# Mutating a minibinder against bacterial RibD

The target was RibD, a bacterial riboflavin biosynthesis protein, and the sequence used may represent one domain of it.

Target sequence: MKRPSWDEYFLKLAMLASERATCPRMHCGCVLVKDRFVLATGYNGSLPGMPHCEEAGCLVVDGHCVRTNHAEINALCQASRHGANLDGATAYVTNMPCTACAKALIAAGVRRTVIFSDYHDTLAEQFFQGSGVALCRMPMPECTIHYDLAGFSSARPAHGHGCGCGGGNGNGPASQT

The binding site consisted of helices and neighboring loops, where nonpolar side chains lay among polar and charged ones. Facing it was a 63-residue minibinder.

Starting binder sequence: SPPRYYGYTREEQIEMGRELYRRNKGNKRLQALIAVLTEIVEDGHPEMFQAIAAFFAALRARQ

Predicted structure:
Amino acid sequence: MKRPSWDEYFLKLAMLASERATCPRMHCGCVLVKDRFVLATGYNGSLPGMPHCEEAGCLVVDGHCVRTNHAEINALCQASRHGANLDGATAYVTNMPCTACAKALIAAGVRRTVIFSDYHDTLAEQFFQGSGVALCRMPMPECTIHYDLAGFSSARPAHGHGCGCGGGNGNGPASQT
Amino acid sequence: SPPRYYGYTREEQIEMGRELYRRNKGNKRLQALIAVLTEIVEDGHPEMFQAIAAFFAALRARQ
């Protein structure tokens, strides 16, 4: 197995973050990076202490689940709470950001956004181009992670991230033994 | 009564955003982010109101 590039590595981290998503419609993850340091992570899910969609059902308003937050907004809020300077940062997102999230990333000073190549045909793509923020596409990485808990020495991650490539917000609590 | 997100109505979030914008004149990146998040609330993207309200509340509590 080849050593991943930095972009592949951080996009895999965003995939891992998406496994925490609690919306049954879609699992999304976001990682904000500057100078190879992770400044924040986010996934689409309810705020701490609030019911998740799995427990309380989706609360849909105007075709959108309002119980969970977008991964990009959660990551931006986390970074800003810690006083992180996002100017020049790269955002790694498992899905194409919507136009509102794209605006927020641009306003925060993000210079580059990396997504999986599976997404097409969004106004967000045109908005990134018009603002001068780079939009880069990566193929979905293939990987397999196997953990032997008694002999935890395996170096090959399973490619079973729990996030789907598709429309809508996804939820499902990630549970680790 | 209007719906609440993190304990705040849409109109309350807009006012919080405007206040926070004024309070942060020395931080242009934060001001820009606050302005865009306020615009998102004004434009009516309710799927984002919970996170935005929580962020505004947390930022206001620090200041």
């Amino acid at each position: 197995m080849k050593r991943p590039s930095w972009d592949e590595y951080f996009l895999k981290l965003a995939m891992l973050a998406s496994e925490r998503a609690t919306c049954p419609r879609m699992h999304c993850g976001c990682v904000l990076v500057k100078d190879r340091f992770v400044l924040a992570t986010g996934y689409n899910g309810s705020l701490p202490g609030m019911p998740h969609c799995e427990e309380a059902g989706c609360l849909v308003v105007d075709g959108h689940c309002v119980r969970t937050n977008h991964a990009e907004i959660n990551a931006l809020c986390q970074a800003s709470r810690h006083g992180a300077n996002l100017d020049g940062a790269t955002a790694y997102v498992t899905n194409m950001p919507c136009t509102a999230c794209a605006k927020a990333l641009i306003a925060a000073g993000v210079r580059r956004t990396v997504i999986f190549s599976d997404y097409h045909d969004t106004l967000a793509e045109q908005f990134f181009q018009g603002s001068g923020v780079a939009l880069c596409r990566m193929p979905m990485p293939e990987c397999t992670i196997h953990y032997d808990l008694a002999g935890f020495s395996s170096a090959r991650p399973a490619h079973g991230h729990g996030c789907g490539c598709g429309g809508g917000n996804g939820n499902g609590p990630a549970s680790q033994t | 009564s209007p719906p609440r997100y993190y304990g705040y109505t849409r109109e309350e979030q807009i006012e919080m955003g405007r206040e926070l914008y004024r309070r942060n004149k020395g931080n242009k990146r934060l001001q820009a982010l606050i302005a865009v998040l306020t615009e998102i609330v004004e434009d009516g993207h309710p799927e984002m109101f919970q996170a935005i309200a929580a962020f505004f509340a947390a930022l206001r509590a620090r200041q």

All structures and binding effects described here were computed, and none was measured.

Initially, the binder's second helix lay against target Ala100, Lys103, Ala104 and Ala107, while its third helix followed the target from Asn69 to Arg81. Each mutant was made from, and compared with, the best design up to that point, called the reference.

## Phenylalanine in place of Leu33

Phenylalanine in place of Leu33, in the binder's second helix, was predicted to improve binding. The leucine had rested on target Ala104, whereas the ring reached target Leu76 and Ala108, and probably filled this nonpolar patch more completely. Elsewhere, binder Phe55 gained contact with target Arg81, binder Ala32 loosened from target Ala107, and binder Arg62 lost its hydrogen bond to the backbone of target Ser80. This mutant became the reference.

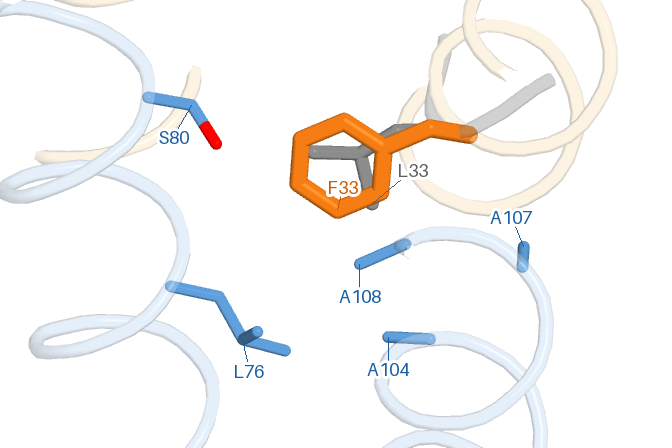
Phenylalanine in place of Leu33 near target Leu76, Ala104 and Ala108, with the old side chain gray, the new one orange and target residues blue. Each close-up shows one of several predicted models, with close polar atoms joined by dashes; a bond that most other predictions lack is treated as absent in the text.

## Lysine in place of Ala51

Lysine in place of Ala51, in the third helix, was predicted to be tolerated, with little change either way. In the reference, the alanine sat against target Asn74 and Cys77. Lysine added a hydrogen bond to Asn74 but no longer met Cys77, so gain and loss may have canceled. The mutation was not kept.

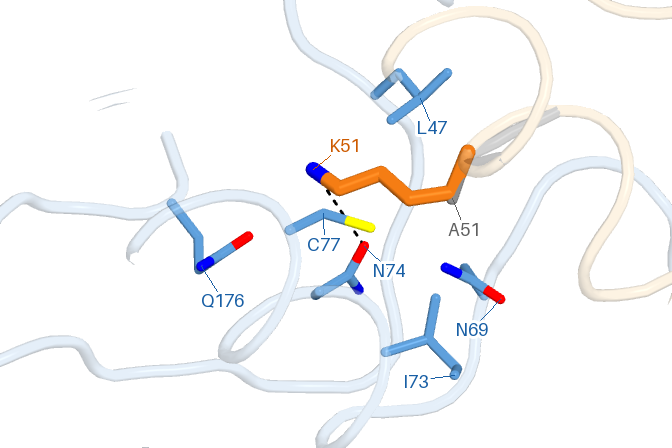
Lysine in place of Ala51 near target Asn74 and Cys77, with the old binder superimposed on the new pose.

## Tyrosine in place of Glu39

With tyrosine in place of Glu39, the mutant was a far poorer predicted binder. This second-helix glutamate had formed a salt bridge, a pairing of opposite charges, with target Lys103. The mutant could not be placed reliably on the target, so its contacts were unknown, but a neutral ring could not have supplied the charge that suited the lysine. Glu39 stayed.

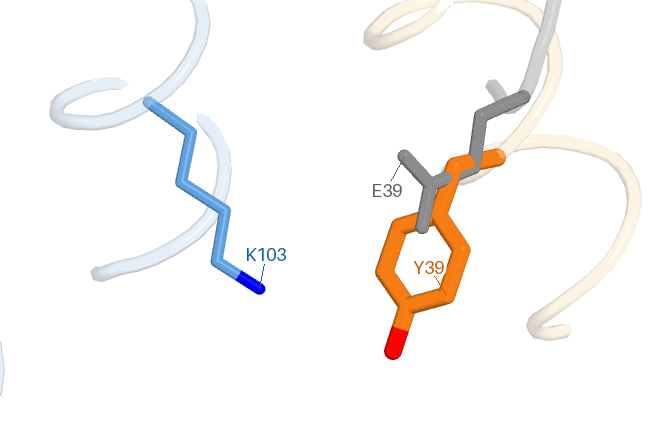
Tyrosine in place of Glu39, beside target Lys103.

## Leucine in place of Phe55

Leucine in place of Phe55 was computed to be highly unfavorable. From the third helix, the phenylalanine had spread across target Cys77, Ser80 and Arg81, and no dependable arrangement emerged with leucine. Both residues are hydrophobic, which suggested that the ring's size and flat face mattered beyond its ability to exclude water. The reference was unchanged.

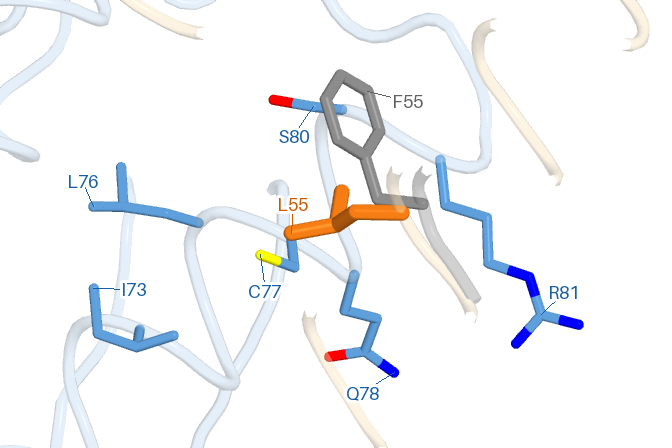
Leucine in place of Phe55, overlaid on the earlier pose near target Cys77, Ser80 and Arg81.

## Asparagine in place of Phe33

Asparagine in place of Phe33 was predicted to be severely damaging. The ring had covered target Leu76 and Ala108, and without it the binder's position became uncertain. A small polar amide would probably leave this patch underfilled and find few hydrogen-bond partners to replace water. Phe33 was retained.

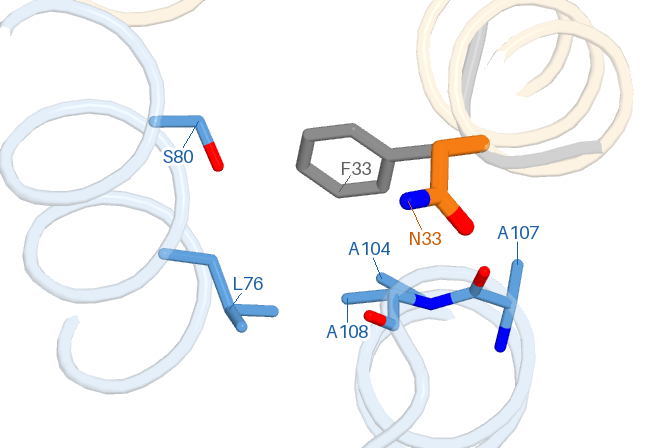
Asparagine in place of Phe33, overlaid on the earlier pose near target Leu76 and Ala108.

## Tyrosine in place of Ala32 and valine in place of Ala58

Together, tyrosine in place of Ala32 and valine in place of Ala58 were predicted to impair binding. On the second helix, Ala32 had only grazed target Ala107, and tyrosine made fuller contact. On the third, valine met target Arg81 as alanine had. Binder Arg29 also gained a hydrogen bond to the backbone of target Ala107. These contacts did not explain the decline, and neither mutation could be blamed alone. Both were dropped.

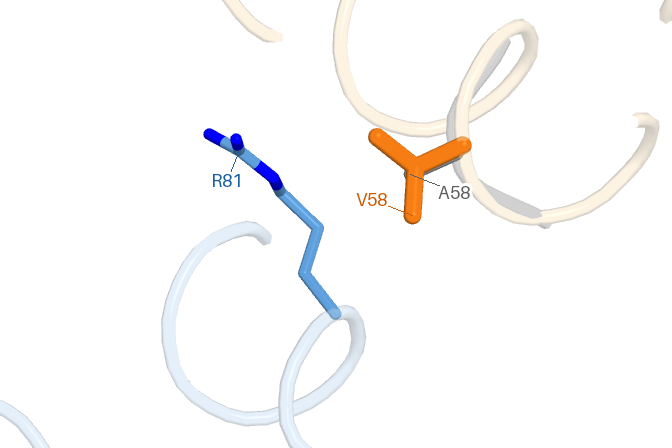
Valine in place of Ala58 beside target Arg81, with the old binder superimposed on the new pose.

## Glycine in place of Glu47

Glycine in place of Glu47, early in the third helix, was computed to be favorable. The glutamate had brushed target Val66 and His70, and glycine made similarly faint contact with these and with target Leu47. The contacts offered no clear explanation, although removing a charged side chain with no evident partner may have eased the approach to the target's loops. The mutant became the reference.

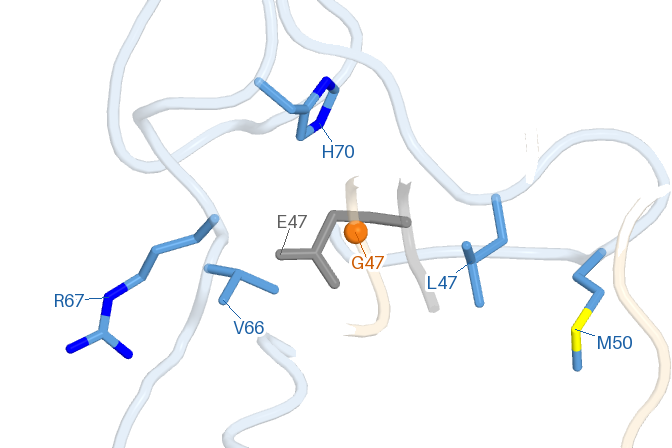
Glycine in place of Glu47, near target Leu47, Val66 and His70.

## Glutamate in place of Gln50 and serine in place of Ala51

The mutant with glutamate in place of Gln50 and serine in place of Ala51 was expected to be a stronger binder. Position 50 shifted its contact from target Pro48 to target Leu47. Serine preserved alanine's contacts with target Asn74 and Cys77 while adding a hydrogen bond to Asn74.

Lysine had also bonded to Asn74, without benefit, so any advantage of serine may have come from doing so while staying against Cys77. Neither mutation was tested alone, however, and the credit belonged to the pair. Both entered the reference.

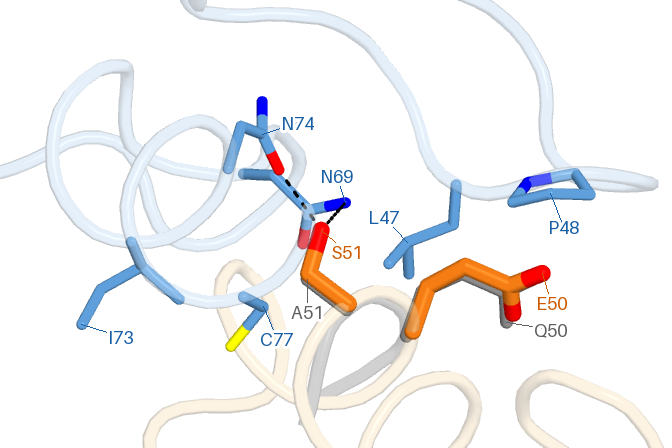
Glutamate in place of Gln50 and serine in place of Ala51, near target Leu47, Pro48, Asn74 and Cys77.

## Methionine in place of Arg29 and alanine in place of Leu37

Methionine in place of Arg29, combined with alanine in place of Leu37, was predicted to impair binding greatly. Both lay in the second helix. Arg29 had formed a salt bridge with target Asp87 and leaned on target Ala108 and Gly109, while Leu37 had touched target Cys77. The mutant yielded no trustworthy complex. Loss of the charge pair, of nonpolar bulk, or of both could have been responsible, and neither mutation was kept.

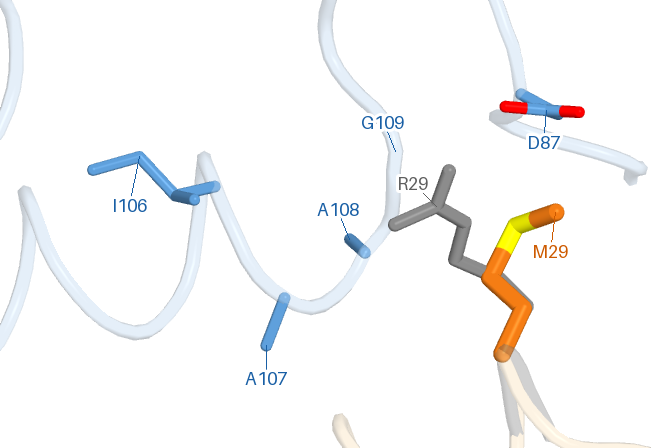
Methionine in place of Arg29, overlaid on the earlier pose near target Asp87, Ala108 and Gly109.

## Arginine in place of Lys28

Arginine in place of Lys28 was computed to be essentially neutral. Neither side chain made lasting contact with the target from this second-helix position, so exchanging one positive residue for another presumably left the interface undisturbed. The reference kept its lysine.

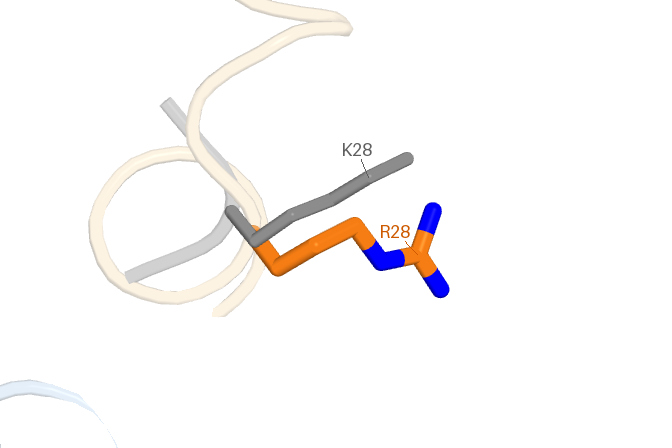
Arginine in place of Lys28, with no target residue near enough to be drawn.

## Leucine in place of Ala58 and alanine in place of Arg62

Leucine in place of Ala58 and alanine in place of Arg62 gave a much poorer predicted binder. Leucine still touched target Arg81, but shortening residue 62 removed its hydrogen bond to the Arg81 backbone and left it without a stable contact. Further along the interface, binder Ser51 left target Cys77 and met target Asn69, forming a backbone hydrogen bond.

The end of the third helix may have lost an anchor. Yet both mutants that enlarged Ala58 had fared poorly, so crowding there was also possible. The pair was discarded.

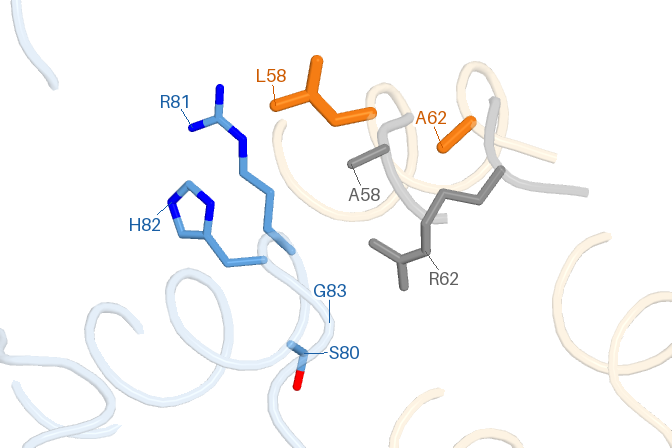
Leucine in place of Ala58 and alanine in place of Arg62, near target Ser80, Arg81 and His82.

## Arginine in place of Glu39

Arginine in place of Glu39 was predicted to be strongly damaging. It put a positive charge where glutamate had paired with target Lys103, and the binder could no longer be positioned with confidence. Repulsion may have contributed, but neutral tyrosine had also been very unfavorable, making the missing salt bridge the simplest shared explanation. Glu39 again remained.

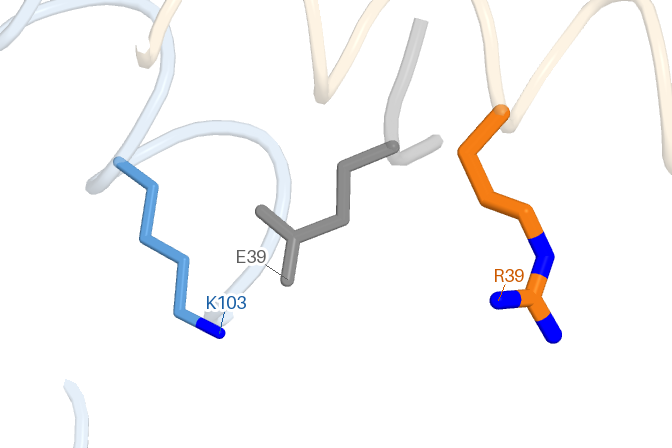
Arginine in place of Glu39, beside target Lys103.

## Phenylalanine in place of Tyr6

Phenylalanine in place of Tyr6, in a loop near the binder's N terminus, was predicted to be tolerated. Tyrosine had hydrogen-bonded to target Arg81 in the reference, whereas phenylalanine, lacking the hydroxyl, only skimmed it. That bond apparently contributed little, perhaps because water could substitute for it. With no clear gain, the reference stood.

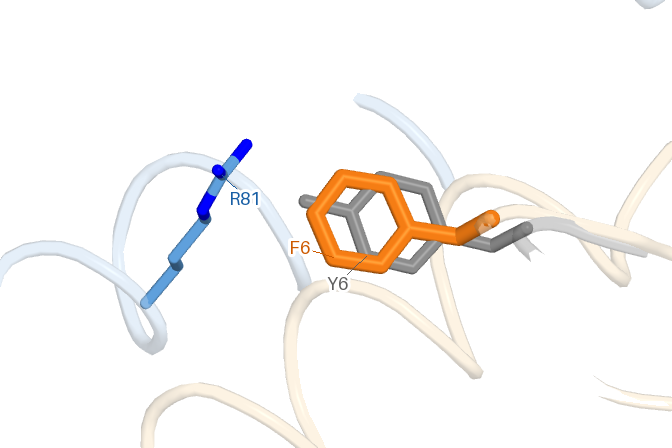
Phenylalanine in place of Tyr6, beside target Arg81.

## Alanine in place of Gly47

Alanine in place of Gly47 made an about equally good predicted binder. In the current reference, glycine formed a backbone-to-backbone hydrogen bond with target Asn69; alanine had only glancing contacts with target Leu47, Val66 and Arg67. The earlier gain here therefore seemed to reflect removal of glutamate more than a need for glycine or that bond. Gly47 was retained.

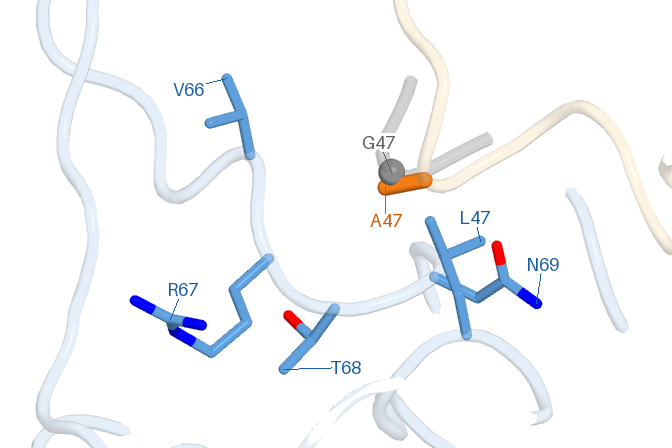
Alanine in place of Gly47, near target Leu47, Val66, Arg67 and Asn69.

## Tyrosine in place of Ser51

With tyrosine in place of Ser51, the mutant was expected to be a weaker binder. The ring still met target Asn74 and Cys77 and also reached target Ser46, Leu47, Asn69 and Gln78. A hydrogen bond to the Ser46 backbone replaced the one to Asn74, and binder Glu50 gained contact with target Met50. Broader contact thus brought no benefit, possibly because the rigid ring strained the fit of the helix. Ser51 stayed.

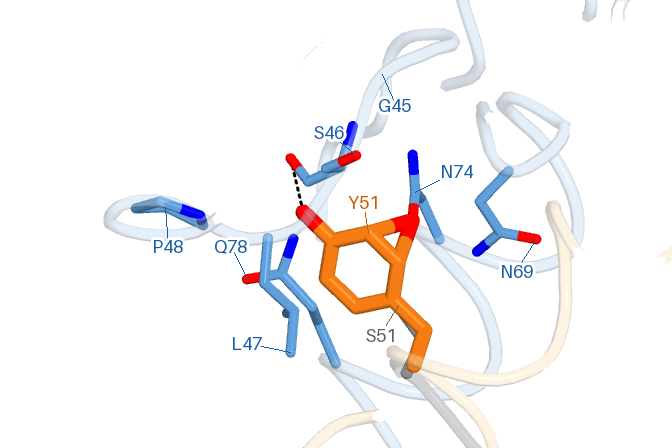
Tyrosine in place of Ser51, near target Ser46, Leu47, Asn69, Asn74 and Gln78.

## Glutamate in place of Pro46

Glutamate in place of Pro46 was predicted to be advantageous. Proline had lightly touched target Leu47 and Val66, and glutamate added only a faint contact with target Met50, too little to explain the result. Negative side chains often stabilize the N-terminal end of a helix, so the effect may have arisen within the binder's third helix. The mutation was carried forward.

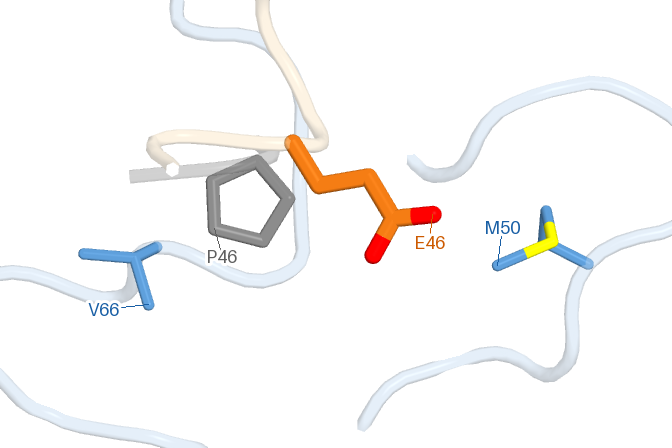
Glutamate in place of Pro46, near target Met50 and Val66.

## The resulting design

The Glu46 mutant was the best design overall and a far better predicted binder than the start, with a confidently modelled interface. It differed from the starting sequence by carrying Phe33, Glu46, Gly47, Glu50 and Ser51.

Final binder sequence: SPPRYYGYTREEQIEMGRELYRRNKGNKRLQAFIAVLTEIVEDGHEGMFESIAAFFAALRARQ

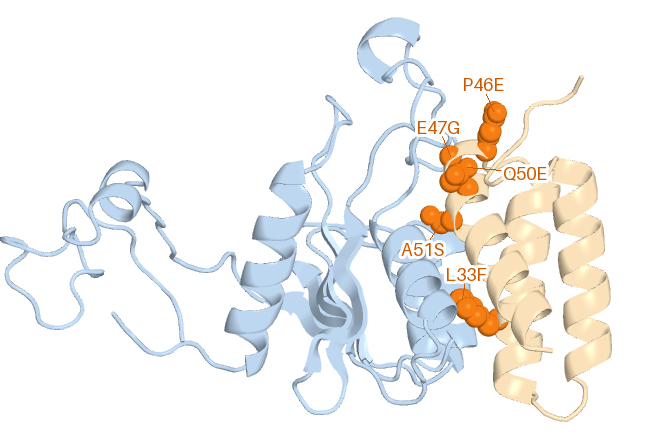
The whole final complex, with the target pale blue, the binder pale orange and side chains that differ from the start as orange spheres.

## What the predictions favored against RibD

On the binder's second helix, the predictions favored a nonpolar center flanked by complementary charges. Position 33 did best with an aromatic ring against target Leu76, Ala107 and Ala108, with binder Val36, Leu37 and Ile40 completing the hydrophobic face. At one side, an acidic residue at 39 paired with target Lys103. At the other, binder Arg29 paired with target Asp87, although its contribution was never separated from that of Leu37.

On the third helix, they favored small residues near the target's loops: glycine or alanine at 47, and serine at 51, which in the final model hydrogen-bonded to target Asn69 and Asn74. Glutamate suited position 46 and, alongside Ser51, position 50. Binder Met48 lay against target His70 and Ile73 but was never varied. Further along, the preference was for an aromatic ring at 55 over target Cys77 and Ser80, and for keeping Ala58 and Arg62 together at target Arg81.

The predictions argued against removing or reversing the charge at 39, placing a small polar residue at 33, trading the ring at 55 for leucine, putting a bulky ring at 51, or enlarging positions 32 and 58 together. They favored side chains whose size and charge matched the local surface over those that simply touched more of it.